User: Here are an antibody Fv and its target, a DUF559 domain-containing protein from the Parcubacteria group. How does the starting design sit?

Target: MTDLYNKKEYTFIRRKLRKETPKGEQILWQKLRRKTLGCKFRRQYGIGKYVVDFYCQELRLAIEVDGITHEDKADYEKERNQFLKCKNIKVLHFRSEEIFYNLDNLVEGLYNLCEELKTKL

Starting design: VH: EVQLVQSGAEVKKPGASVKVSCKASGYTFTDYEMYWVRQAPGQGLEWIGEIEPESGKTNFNEKFKSRATLTVDTSTSTAYLELSSLRSEDTAVYYCARDSYYDYWGQGTLVTVSS VL: DIQMTQSPSSLSASVGDRVTITCKASQNIYDFLAWFQQKPGKAPKGLIYSADNLDSGVPSRFSGSGSGTDFTLTISSLQPEDFATYYCQQQLSYPYTFGQGTKVEIK

The two are predicted to dock like this:
Amino acid sequence: MTDLYNKKEYTFIRRKLRKETPKGEQILWQKLRRKTLGCKFRRQYGIGKYVVDFYCQELRLAIEVDGITHEDKADYEKERNQFLKCKNIKVLHFRSEEIFYNLDNLVEGLYNLCEELKTKL
Amino acid sequence: EVQLVQSGAEVKKPGASVKVSCKASGYTFTDYEMYWVRQAPGQGLEWIGEIEPESGKTNFNEKFKSRATLTVDTSTSTAYLELSSLRSEDTAVYYCARDSYYDYWGQGTLVTVSS
Amino acid sequence: DIQMTQSPSSLSASVGDRVTITCKASQNIYDFLAWFQQKPGKAPKGLIYSADNLDSGVPSRFSGSGSGTDFTLTISSLQPEDFATYYCQQQLSYPYTFGQGTKVEIK
Repeated sequence: MTDLYNKKEYTFIRRKLRKETPKGEQILWQKLRRKTLGCKFRRQYGIGKYVVDFYCQELRLAIEVDGITHEDKADYEKERNQFLKCKNIKVLHFRSEEIFYNLDNLVEGLYNLCEELKTKL
Repeated sequence: EVQLVQSGAEVKKPGASVKVSCKASGYTFTDYEMYWVRQAPGQGLEWIGEIEPESGKTNFNEKFKSRATLTVDTSTSTAYLELSSLRSEDTAVYYCARDSYYDYWGQGTLVTVSS
Repeated sequence: DIQMTQSPSSLSASVGDRVTITCKASQNIYDFLAWFQQKPGKAPKGLIYSADNLDSGVPSRFSGSGSGTDFTLTISSLQPEDFATYYCQQQLSYPYTFGQGTKVEIK
């Protein structure tokens, strides 16, 4: 019974699946690139000492997939959020699960937000 | 009008390098990635890699990663593919293409590798 | 790498025929699939993007369908200028692989 819950083979299988499955970030990029939402997004964009997954300079909109919400980096995340907020940058957070299983609704919502932000310029 | 104009045909010996140019016009060069595809005689299409002109970031097909270099010159709106350590199987037509929904392709550059 | 398999490898059809070409991905690629037409001695030309969207200037007799792993390009009424080789390409993850091509001959 204990061996079932502690099997290292399950960890290996999960790693293999991750390598062969596109990351949520990669899937989302295919919907952001080519000005698909009517504005230019950049990948792995540096803002001060921080890097965001995607950034649209026109809208001052940053998008993060999973990567910045890890609980063991609470001090770093607070400092980063304060910095981005001081720069008047809006930050959206998505989980890969939402991208994998609800992409169309996610993209529609993001489009609507982008249109709303354009009217506030 | 969007245009991609490539450099002329090349004849190379095995072990040499070739650098193919792709001059873009009619659009904002830094707004779209540029990718490269090749086609050996009588064969299908093979994706080589891409470059983001603004950042210089590249992504490659692993098959070419050790021998291919992609660069851009944003001041002239020109993309470059350099392929080193050429072999006879590298004989192909090399295309640049803008990565967009309304795709635009260069006219192709024949590279012939023969001893 | 994501493998793309086209069927058939070649076909012959008459003007006016309905032609169907299939493309199968080795894993889920959602709708990230494009179709290209290539005539001899010419660069490829985009026909369909995102599985079912016609590229600019492409005649309405061309249509695409499918999602996930199974995709179809249809020519509703084959014309003499449609003699070409057709390629699918997955655009989800690197390398953006092409299918092996389908040669359409008009007879």

Reply: All structures and effects here are predictions, with no binding measurements behind them. Numbering is sequential along each chain, and residues without a VH or VL label are the target's.

VH faces a basic patch. VH E33, E50 and D99 form salt bridges with R33, and acidic VH side chains also reach R34, K35, K40, R42 and R43. VL Y30, F32 and L92 gather around the hydrophobic I27, while VL D31 pairs with K31.

User: What happens with K to T at VH position 57 and S to D at VH position 100? The lysine grazes R43 and Q44, and the serine grazes R34.

Reply: Predicted binding is reduced. No reliable pose emerges, so the contacts offer no explanation, although an acid near R34 might seem suitable. The starting design remains the current lead.

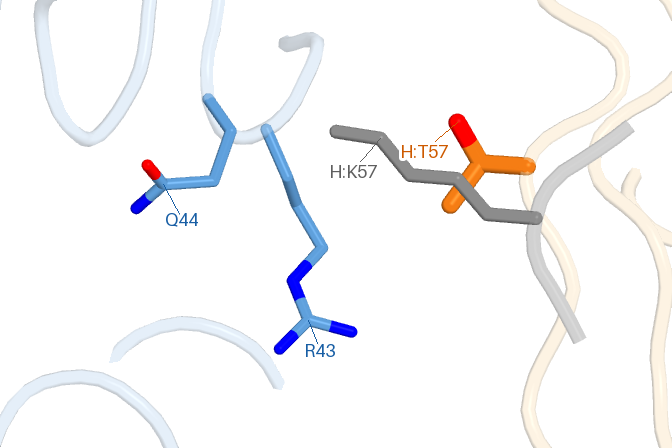
K to T at VH position 57 near R43 and Q44, with the old side chain gray, the new one orange and target residues blue. Here and below, any dashes link polar atoms that lie close in one sampled model; a bond that most other predictions lack is treated as absent in the text.

User: How about K to R at VH position 57, with Y to F at VL position 96, where the tyrosine hydrogen-bonds to Q30 and R33?

Reply: Predicted affinity is higher, and this variant becomes the current lead. The contacts do not show why. VL F96 only brushes Q30 and R33, VH R57 lies near the like-charged R43, VL D31 nears the like-charged D104, and VH E33 loses its bridge to R43.

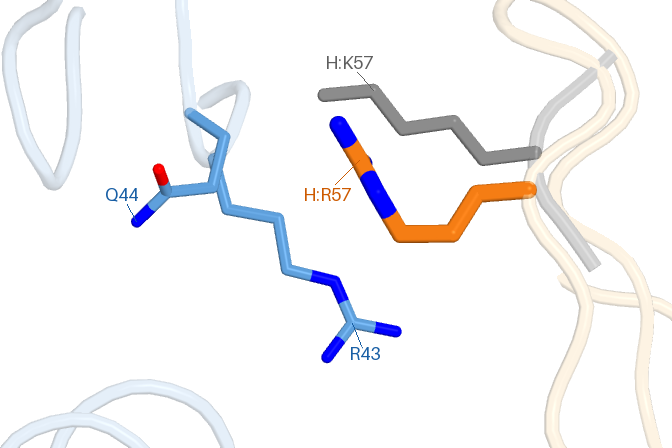
K to R at VH position 57, with R43 and Q44.

User: VH E54 bridges to K40 and R42, and VL Y30 rests against I27 and F100. What about E to D at VH position 54 and Y to L at VL position 30?

Reply: The pair is expected to hurt badly, and the variant cannot be placed with confidence. Leucine may cover the hydrophobic patch less well than a ring, but either mutation could be responsible.

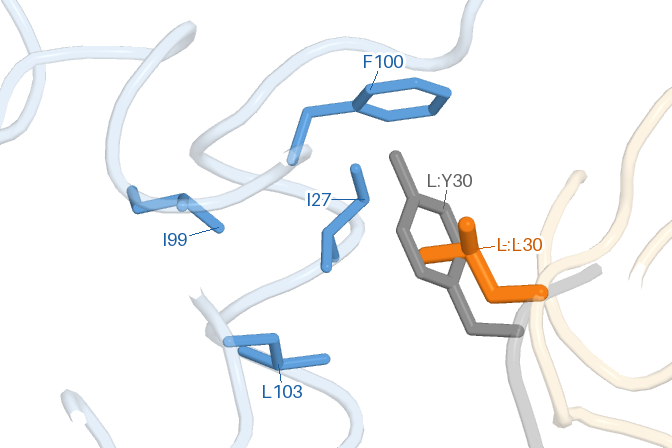
Y to L at VL position 30, with I27, I99, F100 and L103.

User: And Y to W at that same VL position 30, plus S to H at VH position 100, beside R34?

Reply: Predicted affinity is lower. VL W30 keeps the I27 and F100 contacts and adds a hydrogen bond to the F100 backbone, while VH H100 still only skims R34. Further contacts appear elsewhere, leaving the decline unexplained.

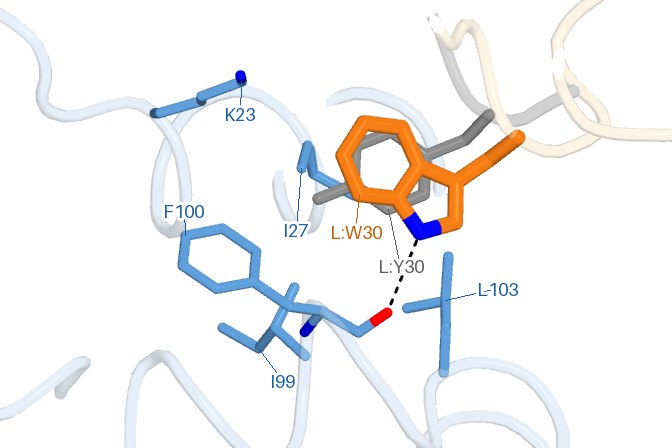
Y to W at VL position 30, with K23, I27, F100 and L103.

User: Take E to L at VH position 52, D to E at VL position 31 and L to F at VL position 92. The old residues bridge to R43, bridge to K31, and touch P22 and I27, respectively.

Reply: Predicted binding is greatly reduced, with no trustworthy pose. Leucine cannot form the salt bridge, and phenylalanine may crowd the surface around I27, but the effects cannot be separated.

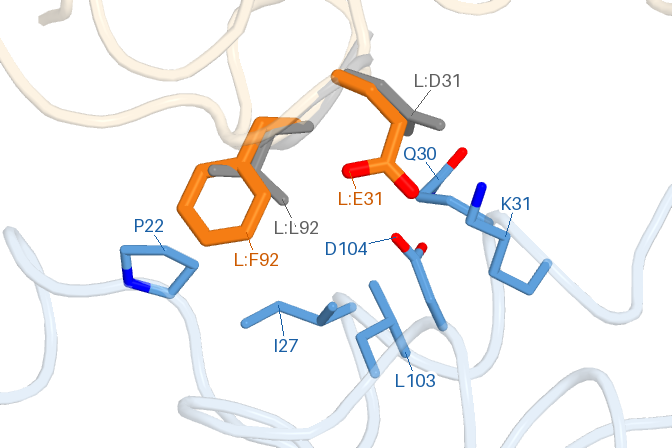
L to F at VL position 92 and D to E at VL position 31, laid onto the earlier design's pose near P22, I27, K31 and D104.

User: What of Y to L at VH position 101 and F to Q at VL position 32? The tyrosine leans on T36, and the phenylalanine on I27, Q30, K31 and L103.

Reply: Predicted affinity is far lower, and the docking is uncertain. A polar glutamine is probably a poor substitute for a ring lying against I27 and L103, though the VH mutation may contribute.

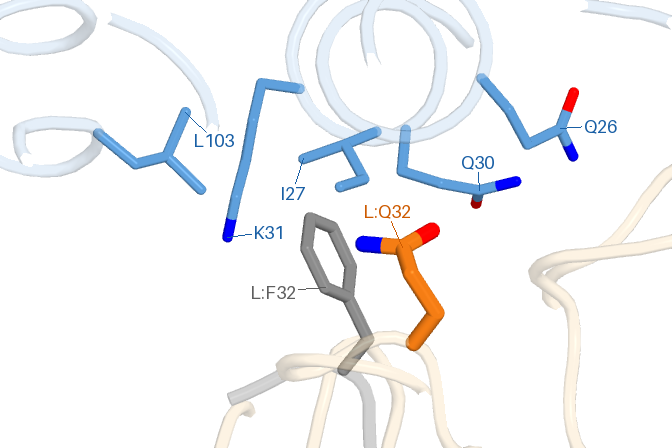
F to Q at VL position 32, with I27, Q30, K31 and L103.

User: Consider R to Q at VH position 57, Y to L at VL position 30 and Y to W at VL position 94. VH R57 is near R43, VL Y30 covers I27 and F100, and VL Y94 hydrogen-bonds to R43.

Reply: These are expected to hurt severely, and no convincing pose results. Leucine at VL position 30 again accompanies a large drop, which casts suspicion on it, although tryptophan also removes a hydrogen-bonding hydroxyl.

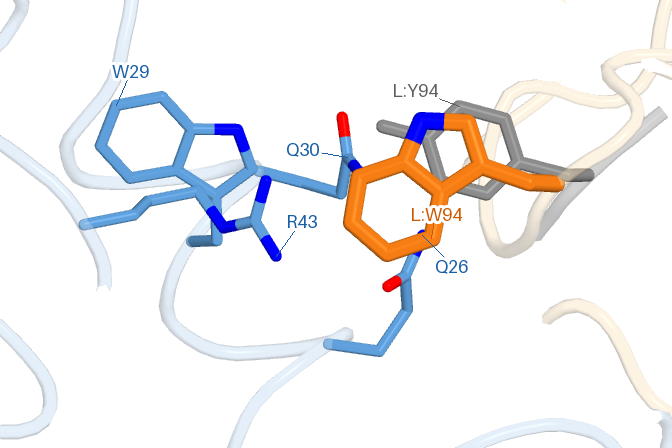
Y to W at VL position 94, with Q26, W29, Q30 and R43.

User: VH E50 bridges to R33 and R43, while VL F96 lightly touches Q30 and R33. How do E to Q at VH position 50 and F to N at VL position 96 fare?

Reply: Predicted binding is sharply reduced, leaving the pose unresolved. Glutamine keeps the shape of glutamate without the charge that attracts both arginines, a plausible cost. Losing the VL ring may matter too.

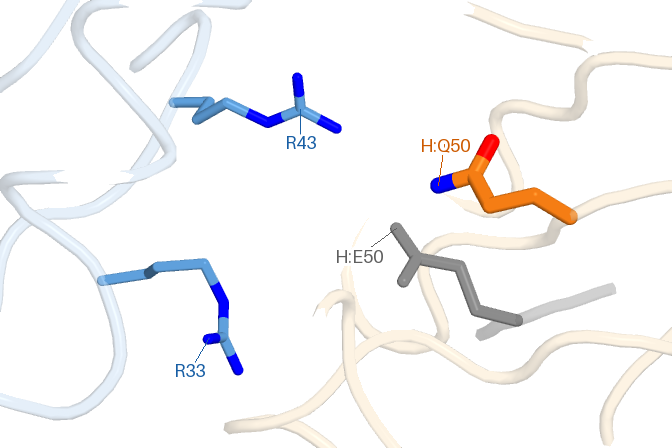
E to Q at VH position 50, with R33 and R43.

User: What about three VH mutations: E to F at position 33, E to D at position 54 and S to G at position 100? The first residue bridges to R33, the second bridges to K40 and R42, and the third grazes R34.

Reply: Together they are expected to help, and this variant is now the current lead. VH F33 lies against W29 and R33, VH D54 keeps both bridges, and VH G100 remains in light contact with R34. VH Y101 gains a backbone-to-backbone hydrogen bond with R34, while VH D31 and E52 lose bridges to K40 and R43.

Aromatic packing may outweigh the lost charge, and glycine may let the loop settle, but neither is isolated. Aspartate at VH position 54 is tolerated here, which further implicates leucine at VL position 30 in the earlier drop.

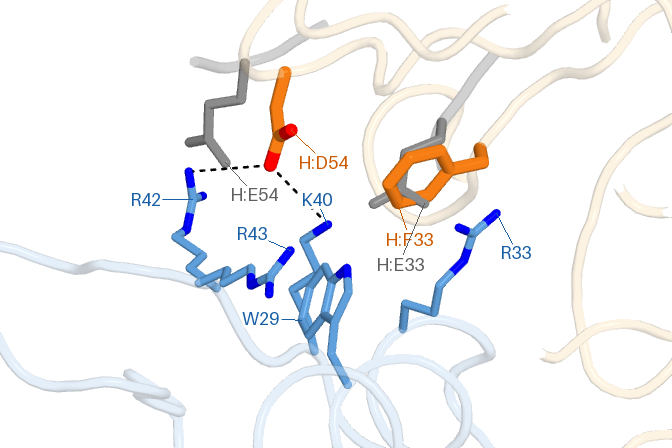
E to D at VH position 54 and E to F at VH position 33, with W29, R33, K40 and R42.

User: And Q to L at VL position 27, with F to Y at VL position 96? The glutamine brushes E20, and the phenylalanine now sits against Q30.

Reply: Predicted affinity is lower. VL L27 grazes T21, and VL Y96 regains its hydrogen bonds to Q30 and R33. However, VH Y101 loses its backbone bond to R34, and VL L92 trades one with Q30 for one with Q26. The hydroxyl may shift the fit unfavorably, consistent with the earlier gain alongside phenylalanine.

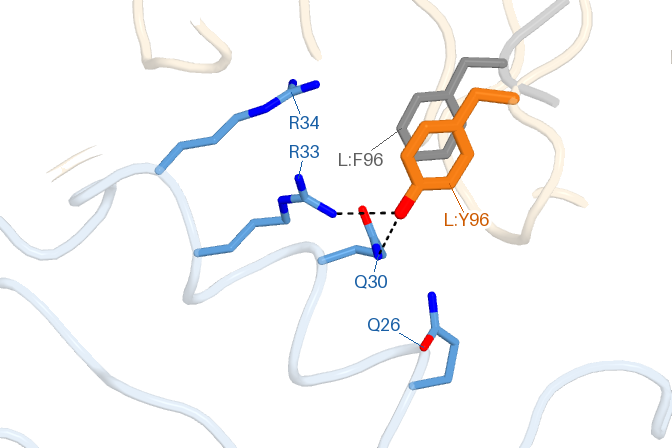
F to Y at VL position 96, with Q26, Q30, R33 and R34.

User: VH D31 bridges to K35. VL L92 contacts P22 and I27, and its backbone bonds to Q30. What follows from D to N at VH position 31 and L to Y at VL position 92?

Reply: Predicted binding is much reduced, without a dependable pose. Asparagine gives up the charge facing K35, and tyrosine, like phenylalanine before it, may fit the leucine's site poorly.

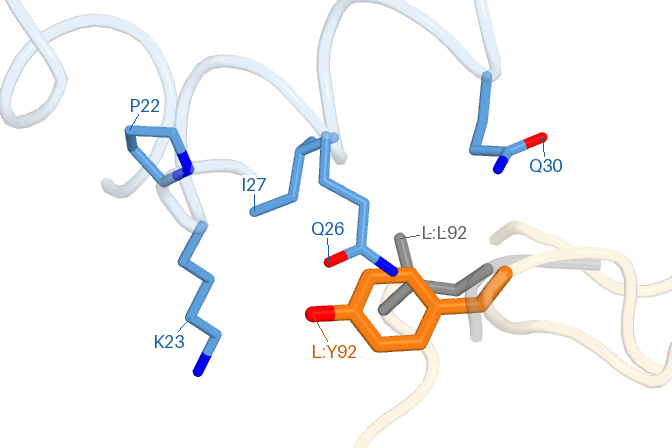
L to Y at VL position 92, with P22, I27 and Q30.

User: Suppose it is L to S at VL position 92, with Y to W at VH position 32, whose tyrosine rests on K35?

Reply: That combination is expected to hurt. VH W32 reaches both R34 and K35, but VL S92 only skims Q30, and the VH Y101 backbone bond to R34 disappears. Serine is probably too small and polar to cover P22 and I27.

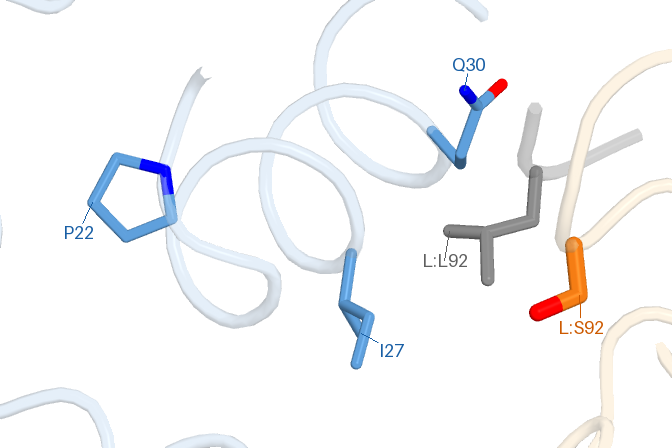
L to S at VL position 92, with P22, I27 and Q30.

User: How about R to K at VH position 57, Y to F at VH position 101 and L to D at VL position 92? The arginine grazes R43 and Q44, the tyrosine touches K35 and bonds to R34 through its backbone, and the leucine covers P22 and I27.

Reply: Predicted affinity is much lower, and no clear pose is found. A charge against hydrophobic I27 is a likely cause, though the VH mutations could share the blame.

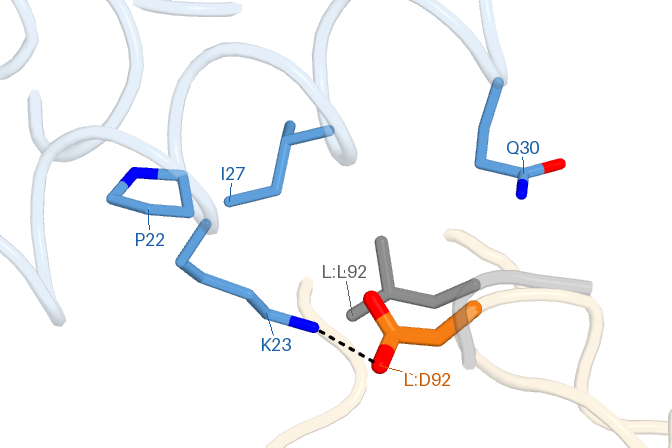
L to D at VL position 92, with P22, K23, I27 and Q30.

User: What about Y to A at VH position 101, with its K35 and R34 contacts, and D to V at VH position 103, which has no lasting target contact?

Reply: Predicted binding is improved, making this the current lead. VH A101 keeps the backbone bond to R34, suggesting the ring is dispensable here, and VH V103 still makes no steady contact. The VH D31 backbone now bonds to K40 and VL S50 bonds to K31, while VH D54 loses its K40 bridge. Any benefit may be indirect, through loop shape.

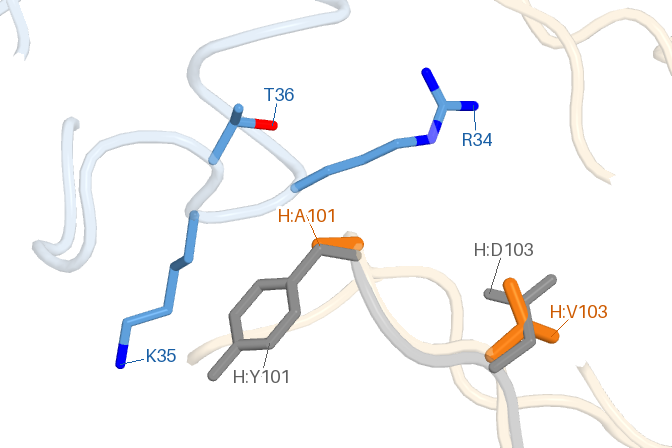
Y to A at VH position 101 and D to V at VH position 103, with R34, K35 and T36.

User: Which design is best overall?

Reply: This last variant, whose predicted affinity is far higher than the starting design's and whose interface is confidently modelled. It carries VH F33, D54, R57, G100, A101 and V103, plus VL F96.

Final design: VH: EVQLVQSGAEVKKPGASVKVSCKASGYTFTDYFMYWVRQAPGQGLEWIGEIEPDSGRTNFNEKFKSRATLTVDTSTSTAYLELSSLRSEDTAVYYCARDGAYVYWGQGTLVTVSS VL: DIQMTQSPSSLSASVGDRVTITCKASQNIYDFLAWFQQKPGKAPKGLIYSADNLDSGVPSRFSGSGSGTDFTLTISSLQPEDFATYYCQQQLSYPFTFGQGTKVEIK

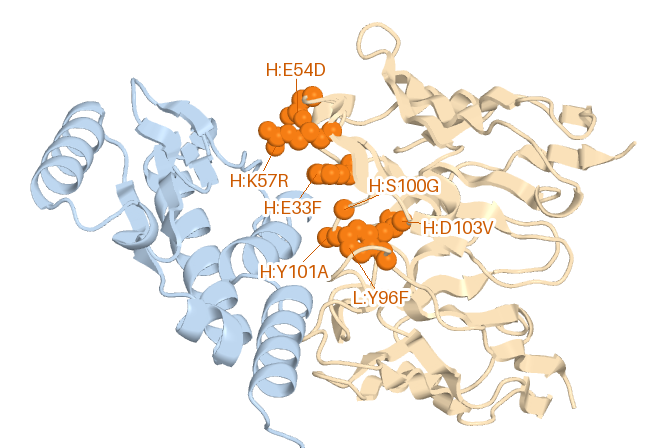
The whole final complex, with the target pale blue, the binder pale orange and side chains that differ from the start as orange spheres.

User: So what does this target want?

Reply: The predictions favor acids facing its basic residues: VH E50 and D99 at R33, VH D99 also at R34, VH D31 at K35, and VL D31 at K31. Around I27 they favor VL Y30, F32 and L92. Phenylalanines at VH position 33 and VL position 96 pack against R33, VL Y94 hydrogen-bonds to it, and small residues at VH positions 100 and 101 appear compatible with the backbone bond to R34.

Since mutations always come in groups, each preference is an inference. The predictions argue against neutralizing VH D31 or E50, replacing VL Y30 or F32, and putting aromatic, polar or charged side chains at VL position 92.